Shaping a nanobody against HybE

One threonine stood out on the target, the [NiFe]-hydrogenase assembly chaperone HybE from Pseudomonadota. It lay on a strand flanked by helices, and its backbone was hydrogen-bonded directly to the backbone of the starting nanobody's CDR3 loop.

The target sequence was: MNSDSPDLCATRVASLFERIHREQMAGLPLLNNDLSVTTLGFQEFEGRIQGMLITPWMMALLRFPGPQDDWHTQALGSKHMIAFPSGTYRFLINVVDELGVCQMHSLHSPMHRFANQAAAVAEAQSFMDKLLVTPPGGVHYDPVDEELLGKIMRGEKVPEMDKDGNFRQPPPPRSSESNPSLTETT

The nanobody began as: QVQLVESGGGSVQAGGSLRLSCAASGSTSRVKAYGWFRQAPGKEREGVAALRPSDGSTYYANSVKGRFTVSLDNAKNTVYLQMNSLKPEDTALYYCAASIVYTFKILRPDNYQYWGQGTQVTVSA

Predicted complex (target, then binder):
């Protein structure tokens, strides 16, 4: 995987999950049978290939190791918070036959919320289009624990927090303060 | 965003030929497949032919194999559908479409995100 082009990687991922769908998943009640195995947005970022996978049972962002990575030494299922320009996301180490070790961030599981393939693709496309884009106003959201942000994105219960570091209600937009910054936006 | 504009539709007699063109513009570097689809009155839209820009591979519905040819002119960003030996059952509104996803289901309409307005092809007996 780490020597493949993004397109070849996308093809191999789709081929494997099409086989998993046919051989292991077919007939299970958790499937959204209006969906088909699809890959989208495979690209290189910081020396690693990443891209979106859509299946009848899950939507996930996959990352594959670059030549200098030691992910093969990391425990299966170990959790890693990965920063992108759009925010920080929780990934799990996974080992998948034929693909080897990868990191996976689940966006949706199960997939019943999608009425059709076009809806699932639109969701995945929207996510990928924003992944490497710093939000308007820069990265000025709360500097609080990335695990807390991951819980919010997964819909898990979170404690109420004060304004200094955390959400207290639905996350408000920050008023206009232009922070210095690192990812300069002006 | 990819914009697609079809042209070349019209009326012909059975056995005739037509060439459809689809000019693509915008973010075409993201396109993983171009497809031609058709919809006859009262029927669902169906895949006719598709092409992958990455390697030039082509795909055809069984009903059109040997009669239709899809091609891409990279310099013009224009996709063509050459339709030969046309039959009355080929009568439909023909659409050009572009996909930004990879799938083995390349002739399924729901894997395409950008669509042209359609051009009518009418084949008389």
């Amino acid at each position: 995987m780490n020597s493949d082009s993004p397109d070849l990687c996308a093809t191999r991922v789709a081929s494997l999950f099409e086989r998993i769908h046919r051989e292991q998943m077919a007939g299970l009640p958790l499937l959204n049978n209006d969906l088909s195995v699809t890959t989208l947005g495979f690209q290189e970022f910081e020396g690693r290939i990443q891209g979106m996978l859509i299946t009848p049972w899950m939507m996930a962002l996959l990352r594959f190791p670059g030549p200098q990575d030691d992910w093969h030494t990391q425990a299966l299922g170990s959790k890693h918070m990965i920063a992108f320009p759009s925010g920080t996301y929780r990934f799990l180490i996974n080992v998948v036959d034929e693909l080897g070790v990868c990191q996976m961030h689940s966006l949706h599981s199960p997939m019943h919320r999608f009425a059709n393939q076009a809806a699932a693709v639109a969701e995945a496309q929207s996510f990928m289009d924003k992944l490497l884009v710093t939000p308007p106003g820069g990265v000025h959201y709360d500097p609080v624990d990335e695990e807390l942000l991951g819980k919010i994105m997964r819909g898990e219960k979170v404690p109420e927090m004060d304004k200094d570091g955390n959400f207290r209600q639905p996350p408000p937009p920050r008023s206009s303060e232009s922070n210095p910054s690192l990812t300069e936006t002006t | 965003q990819v914009q697609l504009v079809e042209s070349g539709g019209g009326s012909v007699q059975a056995g005739g030929s037509l060439r459809l063109s689809c000019a693509a513009s915008g973010s075409t570097s993201r396109v993983k497949a171009y497809g031609w689809f058709r919809q006859a009155p009262g029927k669902e839209r169906e895949g006719v032919a598709a092409l992958r820009p990455s390697d030039g591979s082509t795909y055809y519905a069984n009903s059109v194999k040997g009669r239709f040819t899809v091609s891409l002119d990279n310099a013009k960003n224009t996709v063509y559908l050459q339709m030969n030996s046309l039959k009355p059952e080929d009568t439909a509104l023909y659409y050009c479409a572009a996909s930004i996803v990879y799938t083995f289901k390349i002739l399924r309409p729901d894997n395409y995100q950008y669509w042209g307005q359609g051009t009518q092809v009418t084949v008389s007996a």

That threonine was Thr39, with each chain numbered sequentially rather than by an antibody scheme. All structures and binding outcomes here came from a predictive model, not from measurement. Each variant was made from the working design, the best nanobody so far, and compared with it.

(1) The first variant combined Arg30 to Lys in CDR1 with Ile100 to Trp in CDR3. The arginine had grazed the target's Gln125 and Asp129, while the isoleucine had rested on Leu40 and Gln125. The pair scored about level with the starting design, which stayed. Lysine found no lasting partner and tryptophan only brushed Leu40 and Gln125, so the extra bulk apparently added little.

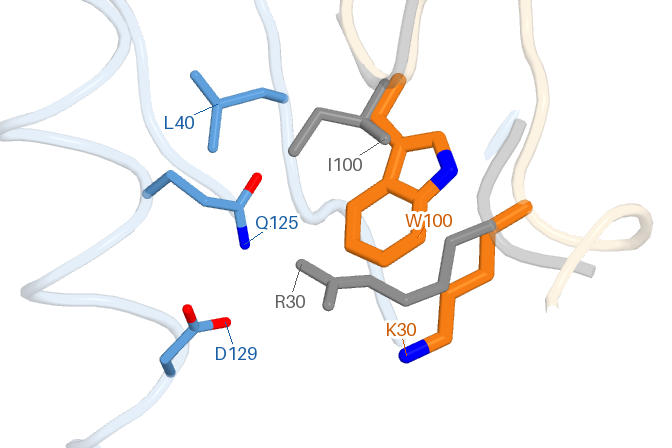
Ile100 to Trp and Arg30 to Lys are shown with target Leu40, Gln125 and Asp129, with old side chains gray, new ones orange and target residues blue. Dashes in these pictures mark polar contacts in a single prediction; the discussion ignores those that don't recur across predictions.

(2) Lys32 to Arg changed a CDR1 residue that formed a salt bridge with the target's Asp7. Predicted binding hardly moved, and lysine stayed. Arginine made the same bridge, suggesting that either positive side chain could serve.

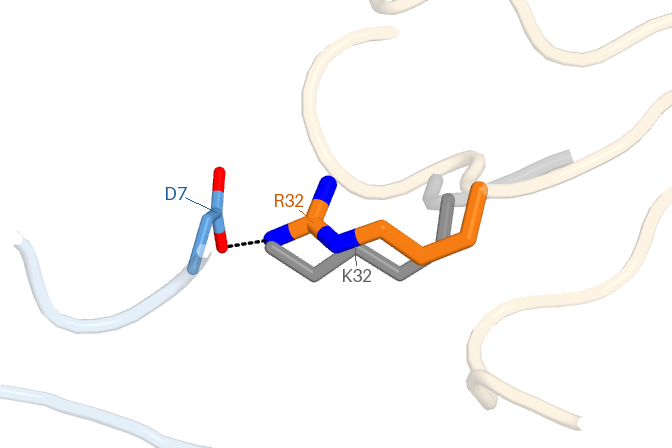
Lys32 to Arg is shown beside target Asp7.

(3) Tyr102 to Ile altered the CDR3 residue that paired with the backbone of target Thr39 and leaned on Thr11 and Ala14. This variant came out far ahead in the prediction and became the working design. Isoleucine kept the backbone bond and settled against Asp7, Ala10 and Thr11, while the binder's Phe104 gained contact with Thr11. A compact hydrophobic side chain probably fitted this helix face better than a long aromatic one.

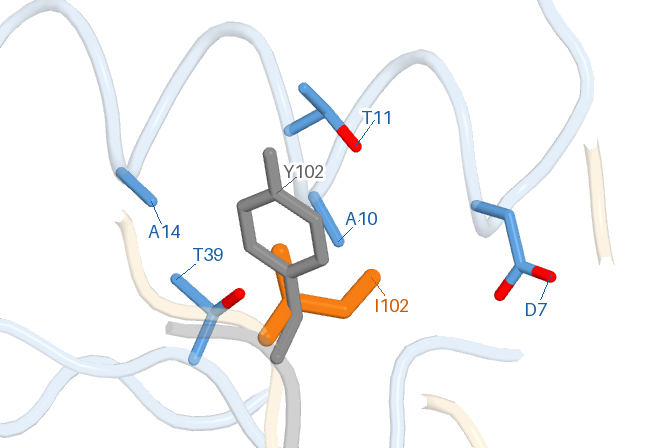
Tyr102 to Ile is shown among target Asp7, Ala10, Thr11, Ala14 and Thr39.

(4) Ile102 to Thr came with Thr103 to Pro. The isoleucine had spanned helix and strand, and Thr103 had hydrogen-bonded to the backbone of target Val37 while touching Thr38. The variant was predicted to bind far worse, and the model could not place it reliably. Less hydrophobic surface at 102, or proline's inability to donate a hydrogen bond, may have been responsible.

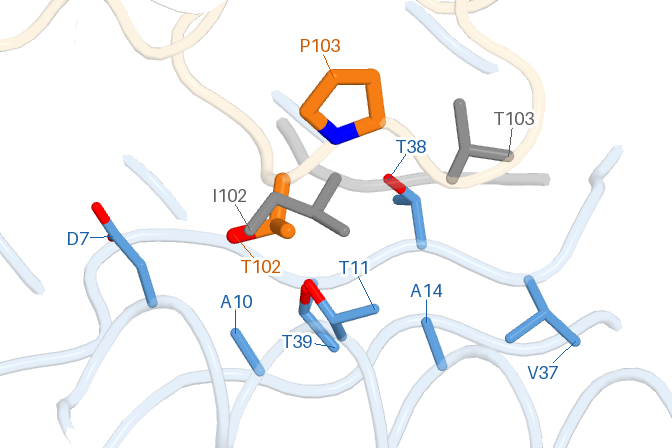
Ile102 to Thr and Thr103 to Pro appear with target Asp7, Ala10, Thr11 and Val37 through Thr39.

(5) The same helix and strand contacts were at stake in Ile102 to Ser with Thr103 to Val. This pair scored far below the working design, and its position on the target was uncertain. Serine offered little to bury and valine lacked threonine's hydroxyl, but their effects could not be separated.

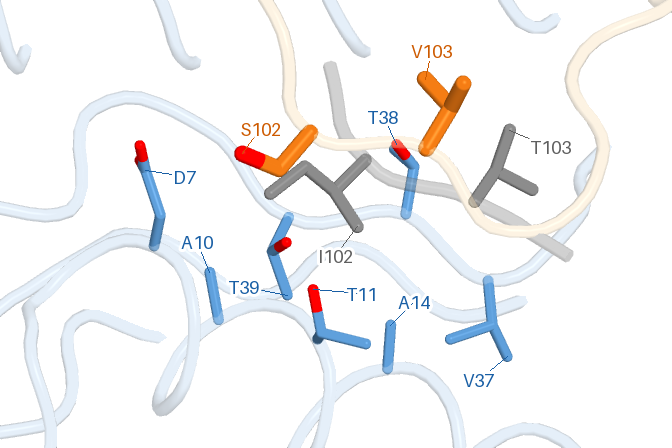
Ile102 to Ser and Thr103 to Val appear with target Asp7, Ala10, Thr11 and Val37 through Thr39.

(6) Val101 to Leu lengthened a CDR3 side chain nestled among the target's Thr38, Leu40 and Val121. By the model, the variant was more likely to bind, and it was carried forward. Leucine kept those neighbors, and the binder's Ile102 gained backbone hydrogen bonds to Thr38 and Thr39, although its Ile100 let go of target Gln125 and its Gln113 of Val121. Leucine seemed to seat the loop better along the strand.

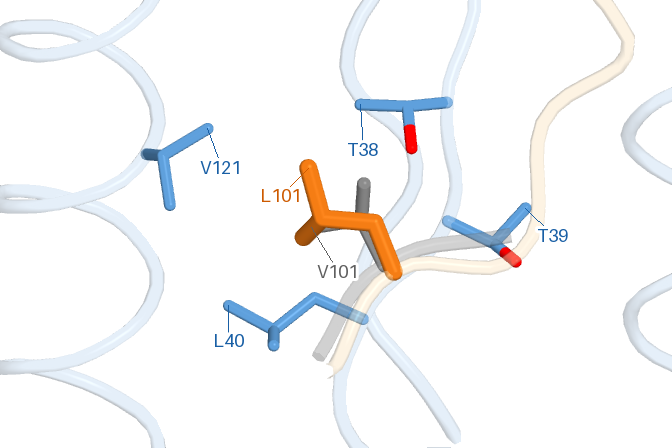
Val101 to Leu is shown with target Thr38, Thr39, Leu40 and Val121.

(7) Arg52 to Asn shortened a CDR2 residue that only skimmed the target's Thr11. The prediction was essentially unchanged, and arginine was retained. Asparagine made no consistent contact, so this position probably contributed little.

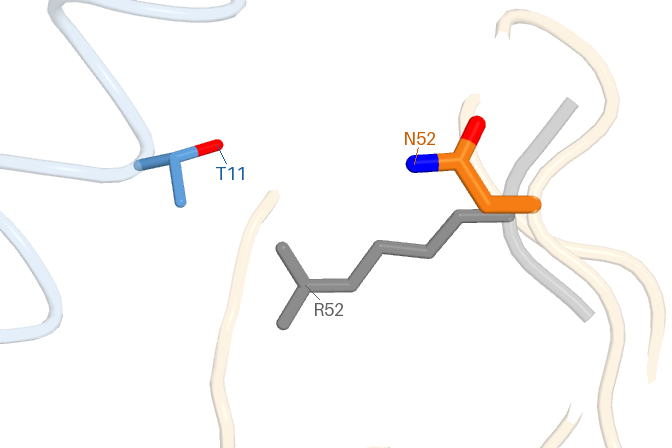
Arg52 to Asn is shown near target Thr11.

(8) Ile100 to Asp was paired with Phe104 to Met. The isoleucine had covered target Leu40, and the phenylalanine Thr11, Ala14 and Ser15. The result was far inferior by the score. Aspartate scarcely reached Leu40 and Gln125, while methionine lay against Ala14, Ser15 and Glu18. A charge beside hydrophobic Leu40 was a plausible cost, though neither replacement was tested alone.

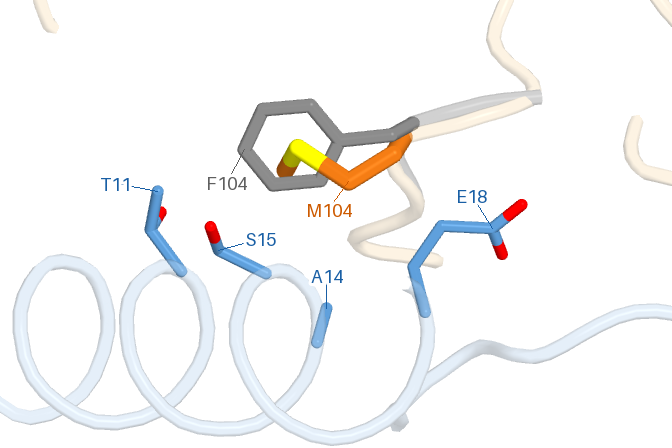
Phe104 to Met is shown against target Thr11, Ala14, Ser15 and Glu18.

(9) Asp110 to Thr changed a CDR3 residue lying against the target's Gln117. The variant fell far behind in the prediction. Threonine made only glancing contact there, and the binder's Arg108 lost its hydrogen bond to the backbone of target Asp34. Aspartate may have helped hold this stretch of the loop in shape.

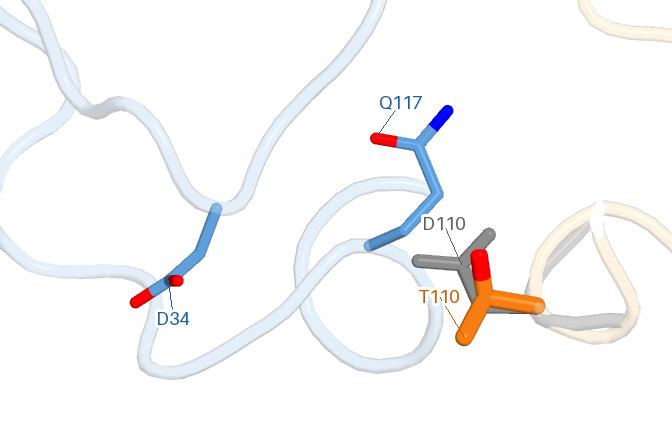
Asp110 to Thr appears with target Asp34 and Gln117.

(10) Leu101 to Ile moved a branch in the side chain that met the target's Thr38, Leu40 and Val121. Predicted binding was much worse. Isoleucine touched the same residues, but the binder's Ile102 lost its added backbone bonds to Thr38 and Thr39, and its Lys32 lost packing against Asp7. Branching next to the backbone, shared with the original valine, probably hindered the loop's approach to the strand.

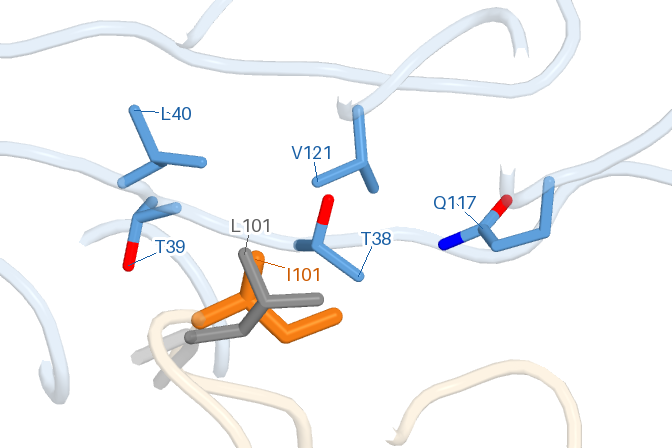
Leu101 to Ile is shown among target Thr38, Thr39, Leu40, Gln117 and Val121.

(11) Asn111 to Trp replaced a CDR3 amide that hydrogen-bonded to the target's Ser36 and Gln117. The model rated this variant far less likely to bind and gave it no dependable placement. The large ring presumably could neither fit the space nor reproduce those bonds.

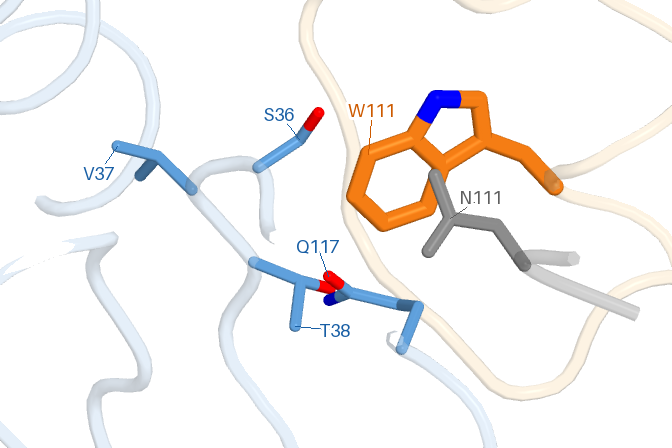
Asn111 to Trp is shown with target Ser36, Val37, Thr38 and Gln117.

(12) Thr103 to Lys and Asn111 to Ile changed two hydrogen-bonding residues, the first a partner of target Val37, the second of Ser36 and Gln117. Together they scored far below the working design. No trustworthy arrangement emerged, so the loss of small polar anchors was only a likely explanation.

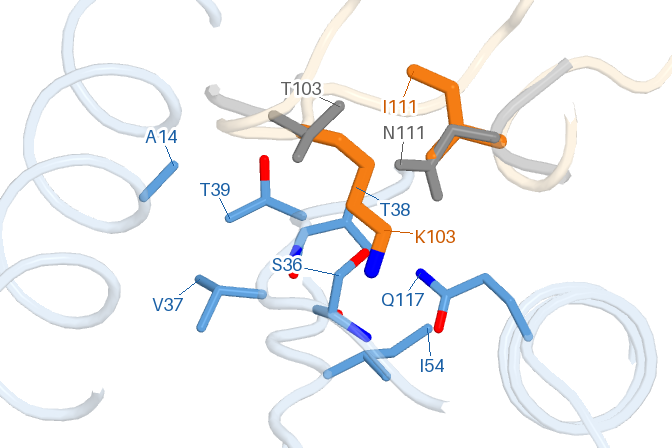
Thr103 to Lys and Asn111 to Ile are laid onto the earlier design's pose, with target Ala14, Ser36 through Thr39, Ile54 and Gln117.

(13) Ile100 to Glu accompanied Leu101 to Tyr. Both old residues had touched target Leu40, with leucine also reaching Thr38 and Val121. This variant came out far behind in the prediction, without a settled binding mode. Either the charge or the bulky ring could have disturbed this largely hydrophobic patch.

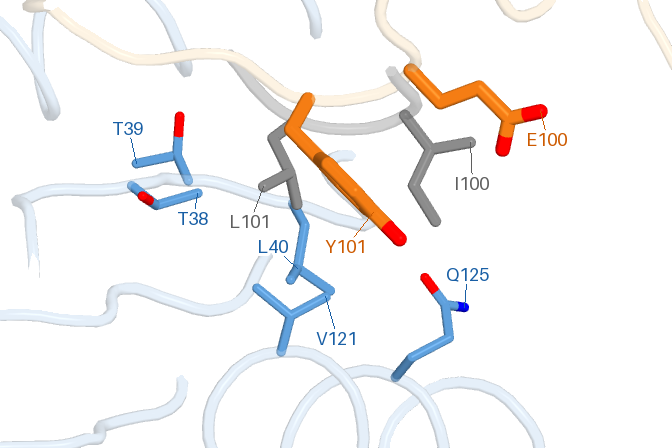
Leu101 to Tyr and Ile100 to Glu appear with target Thr38, Thr39, Leu40, Val121 and Gln125.

(14) Ser54 to Ile, in CDR2, was combined with Leu101 to Gln. Serine had just brushed target Asp7, while leucine had sat among Thr38, Leu40 and Val121. The variant was predicted to bind far worse. Isoleucine reached Asp7 and Leu8, and glutamine hydrogen-bonded to Thr38 and Gln117 but left Leu40. The binder also lost a backbone bond from Ile102 to Thr39, Phe104's contact with Thr11 and Arg108's bond to Asp34. New polar bonds perhaps could not replace leucine's fit, although the effect of position 54 was not isolated.

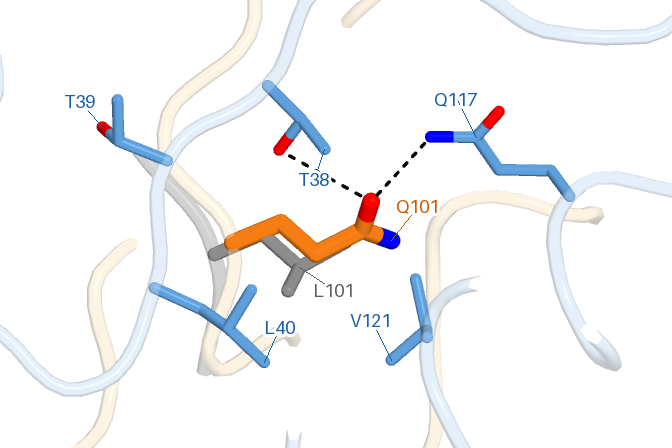
Leu101 to Gln is shown among target Thr38, Thr39, Leu40, Gln117 and Val121.

(15) Ser54 to Tyr came with Phe104 to Leu. The serine had lain at the fringe of target Asp7, and the phenylalanine across Thr11, Ala14 and Ser15. This pair scored above the working design and took its place. Tyrosine pressed against Asp7 and hydrogen-bonded to Thr11, while leucine covered Ala14, Ser15 and Glu18. The binder's Lys105 lost contact with Ser36, and its Arg108 the bond to Asp34. Fuller coverage of the helix probably outweighed those losses, with the credit belonging to the pair.

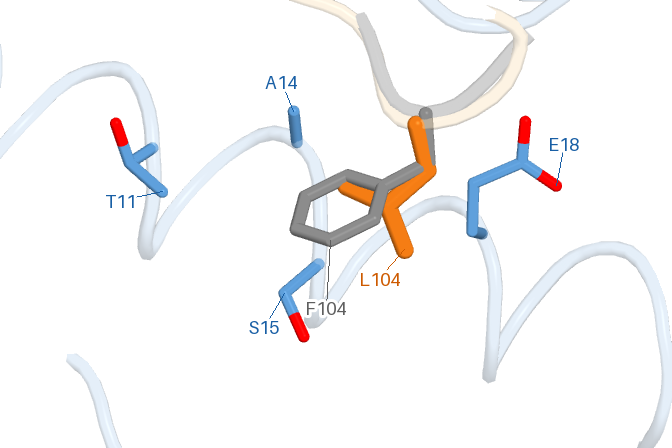
Phe104 to Leu is shown against target Thr11, Ala14, Ser15 and Glu18.

(16) Ile102 to Tyr restored the original residue where isoleucine touched target Asp7, Ala10 and Thr11 and bonded to Thr38 and Thr39. By the score, it was far inferior. Tyrosine kept the helix contacts and the backbone pairing with Thr39, and even hydrogen-bonded to Asp7, but the additional strand bonds disappeared. The binder's Ile100 and Gln113 regained Gln125 and Val121, while its Lys32 lost packing against Asp7. The ring seemed to push the loop back toward its earlier seating.

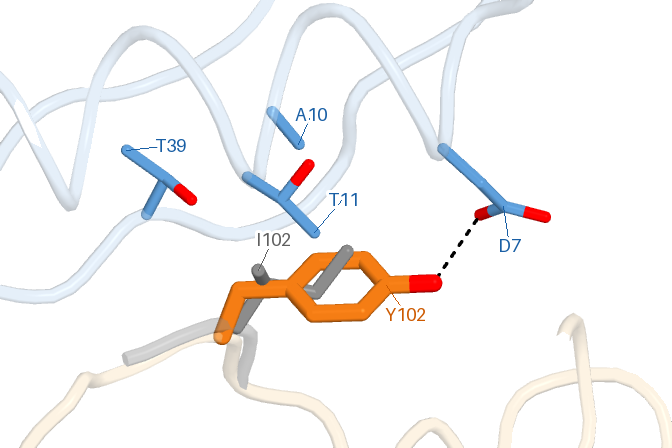
Ile102 to Tyr is shown with target Asp7, Ala10, Thr11 and Thr39.

The best design overall was variant 15, carrying Ser54 to Tyr, Val101 to Leu, Tyr102 to Ile and Phe104 to Leu. It was predicted to bind far better than the start, with a confidently modelled interface.

Its sequence was: QVQLVESGGGSVQAGGSLRLSCAASGSTSRVKAYGWFRQAPGKEREGVAALRPYDGSTYYANSVKGRFTVSLDNAKNTVYLQMNSLKPEDTALYYCAASILITLKILRPDNYQYWGQGTQVTVSA

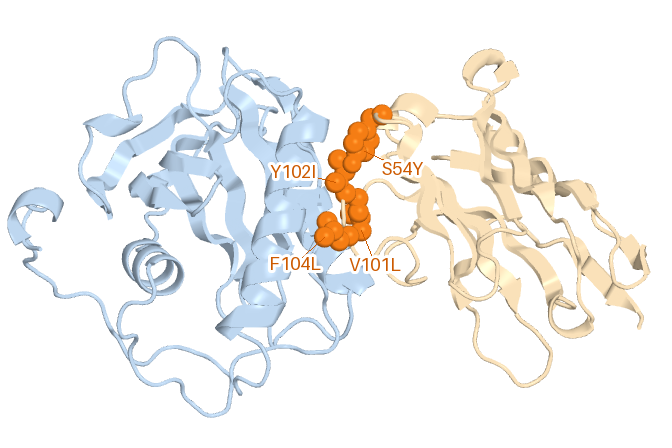
The whole final complex is shown with the target pale blue, the binder pale orange and side chains that differ from the start as orange spheres.

The predictions favored a CDR3 lying closely along the target's Thr38 and Thr39, held by hydrophobic side chains of particular shapes: leucine at binder position 101, facing Leu40 and Val121, and isoleucine at 102, facing Asp7, Ala10 and Thr11. Tyrosine at 54 and leucine at 104 were favored together along that helix. Around this core, the favored design kept a hydrophobic residue at 100, positive charges at 32 and 105 opposite target Asp7 and Glu18, and the binder's small polar Thr103, Asp110 and Asn111.

The predictions disfavored branching next to the backbone at 101, tyrosine at 102, threonine at 110 and tryptophan at 111. Paired replacements also cautioned, less directly, against acids at 100, polar or aromatic residues at 101, small polar ones at 102 and giving up Thr103.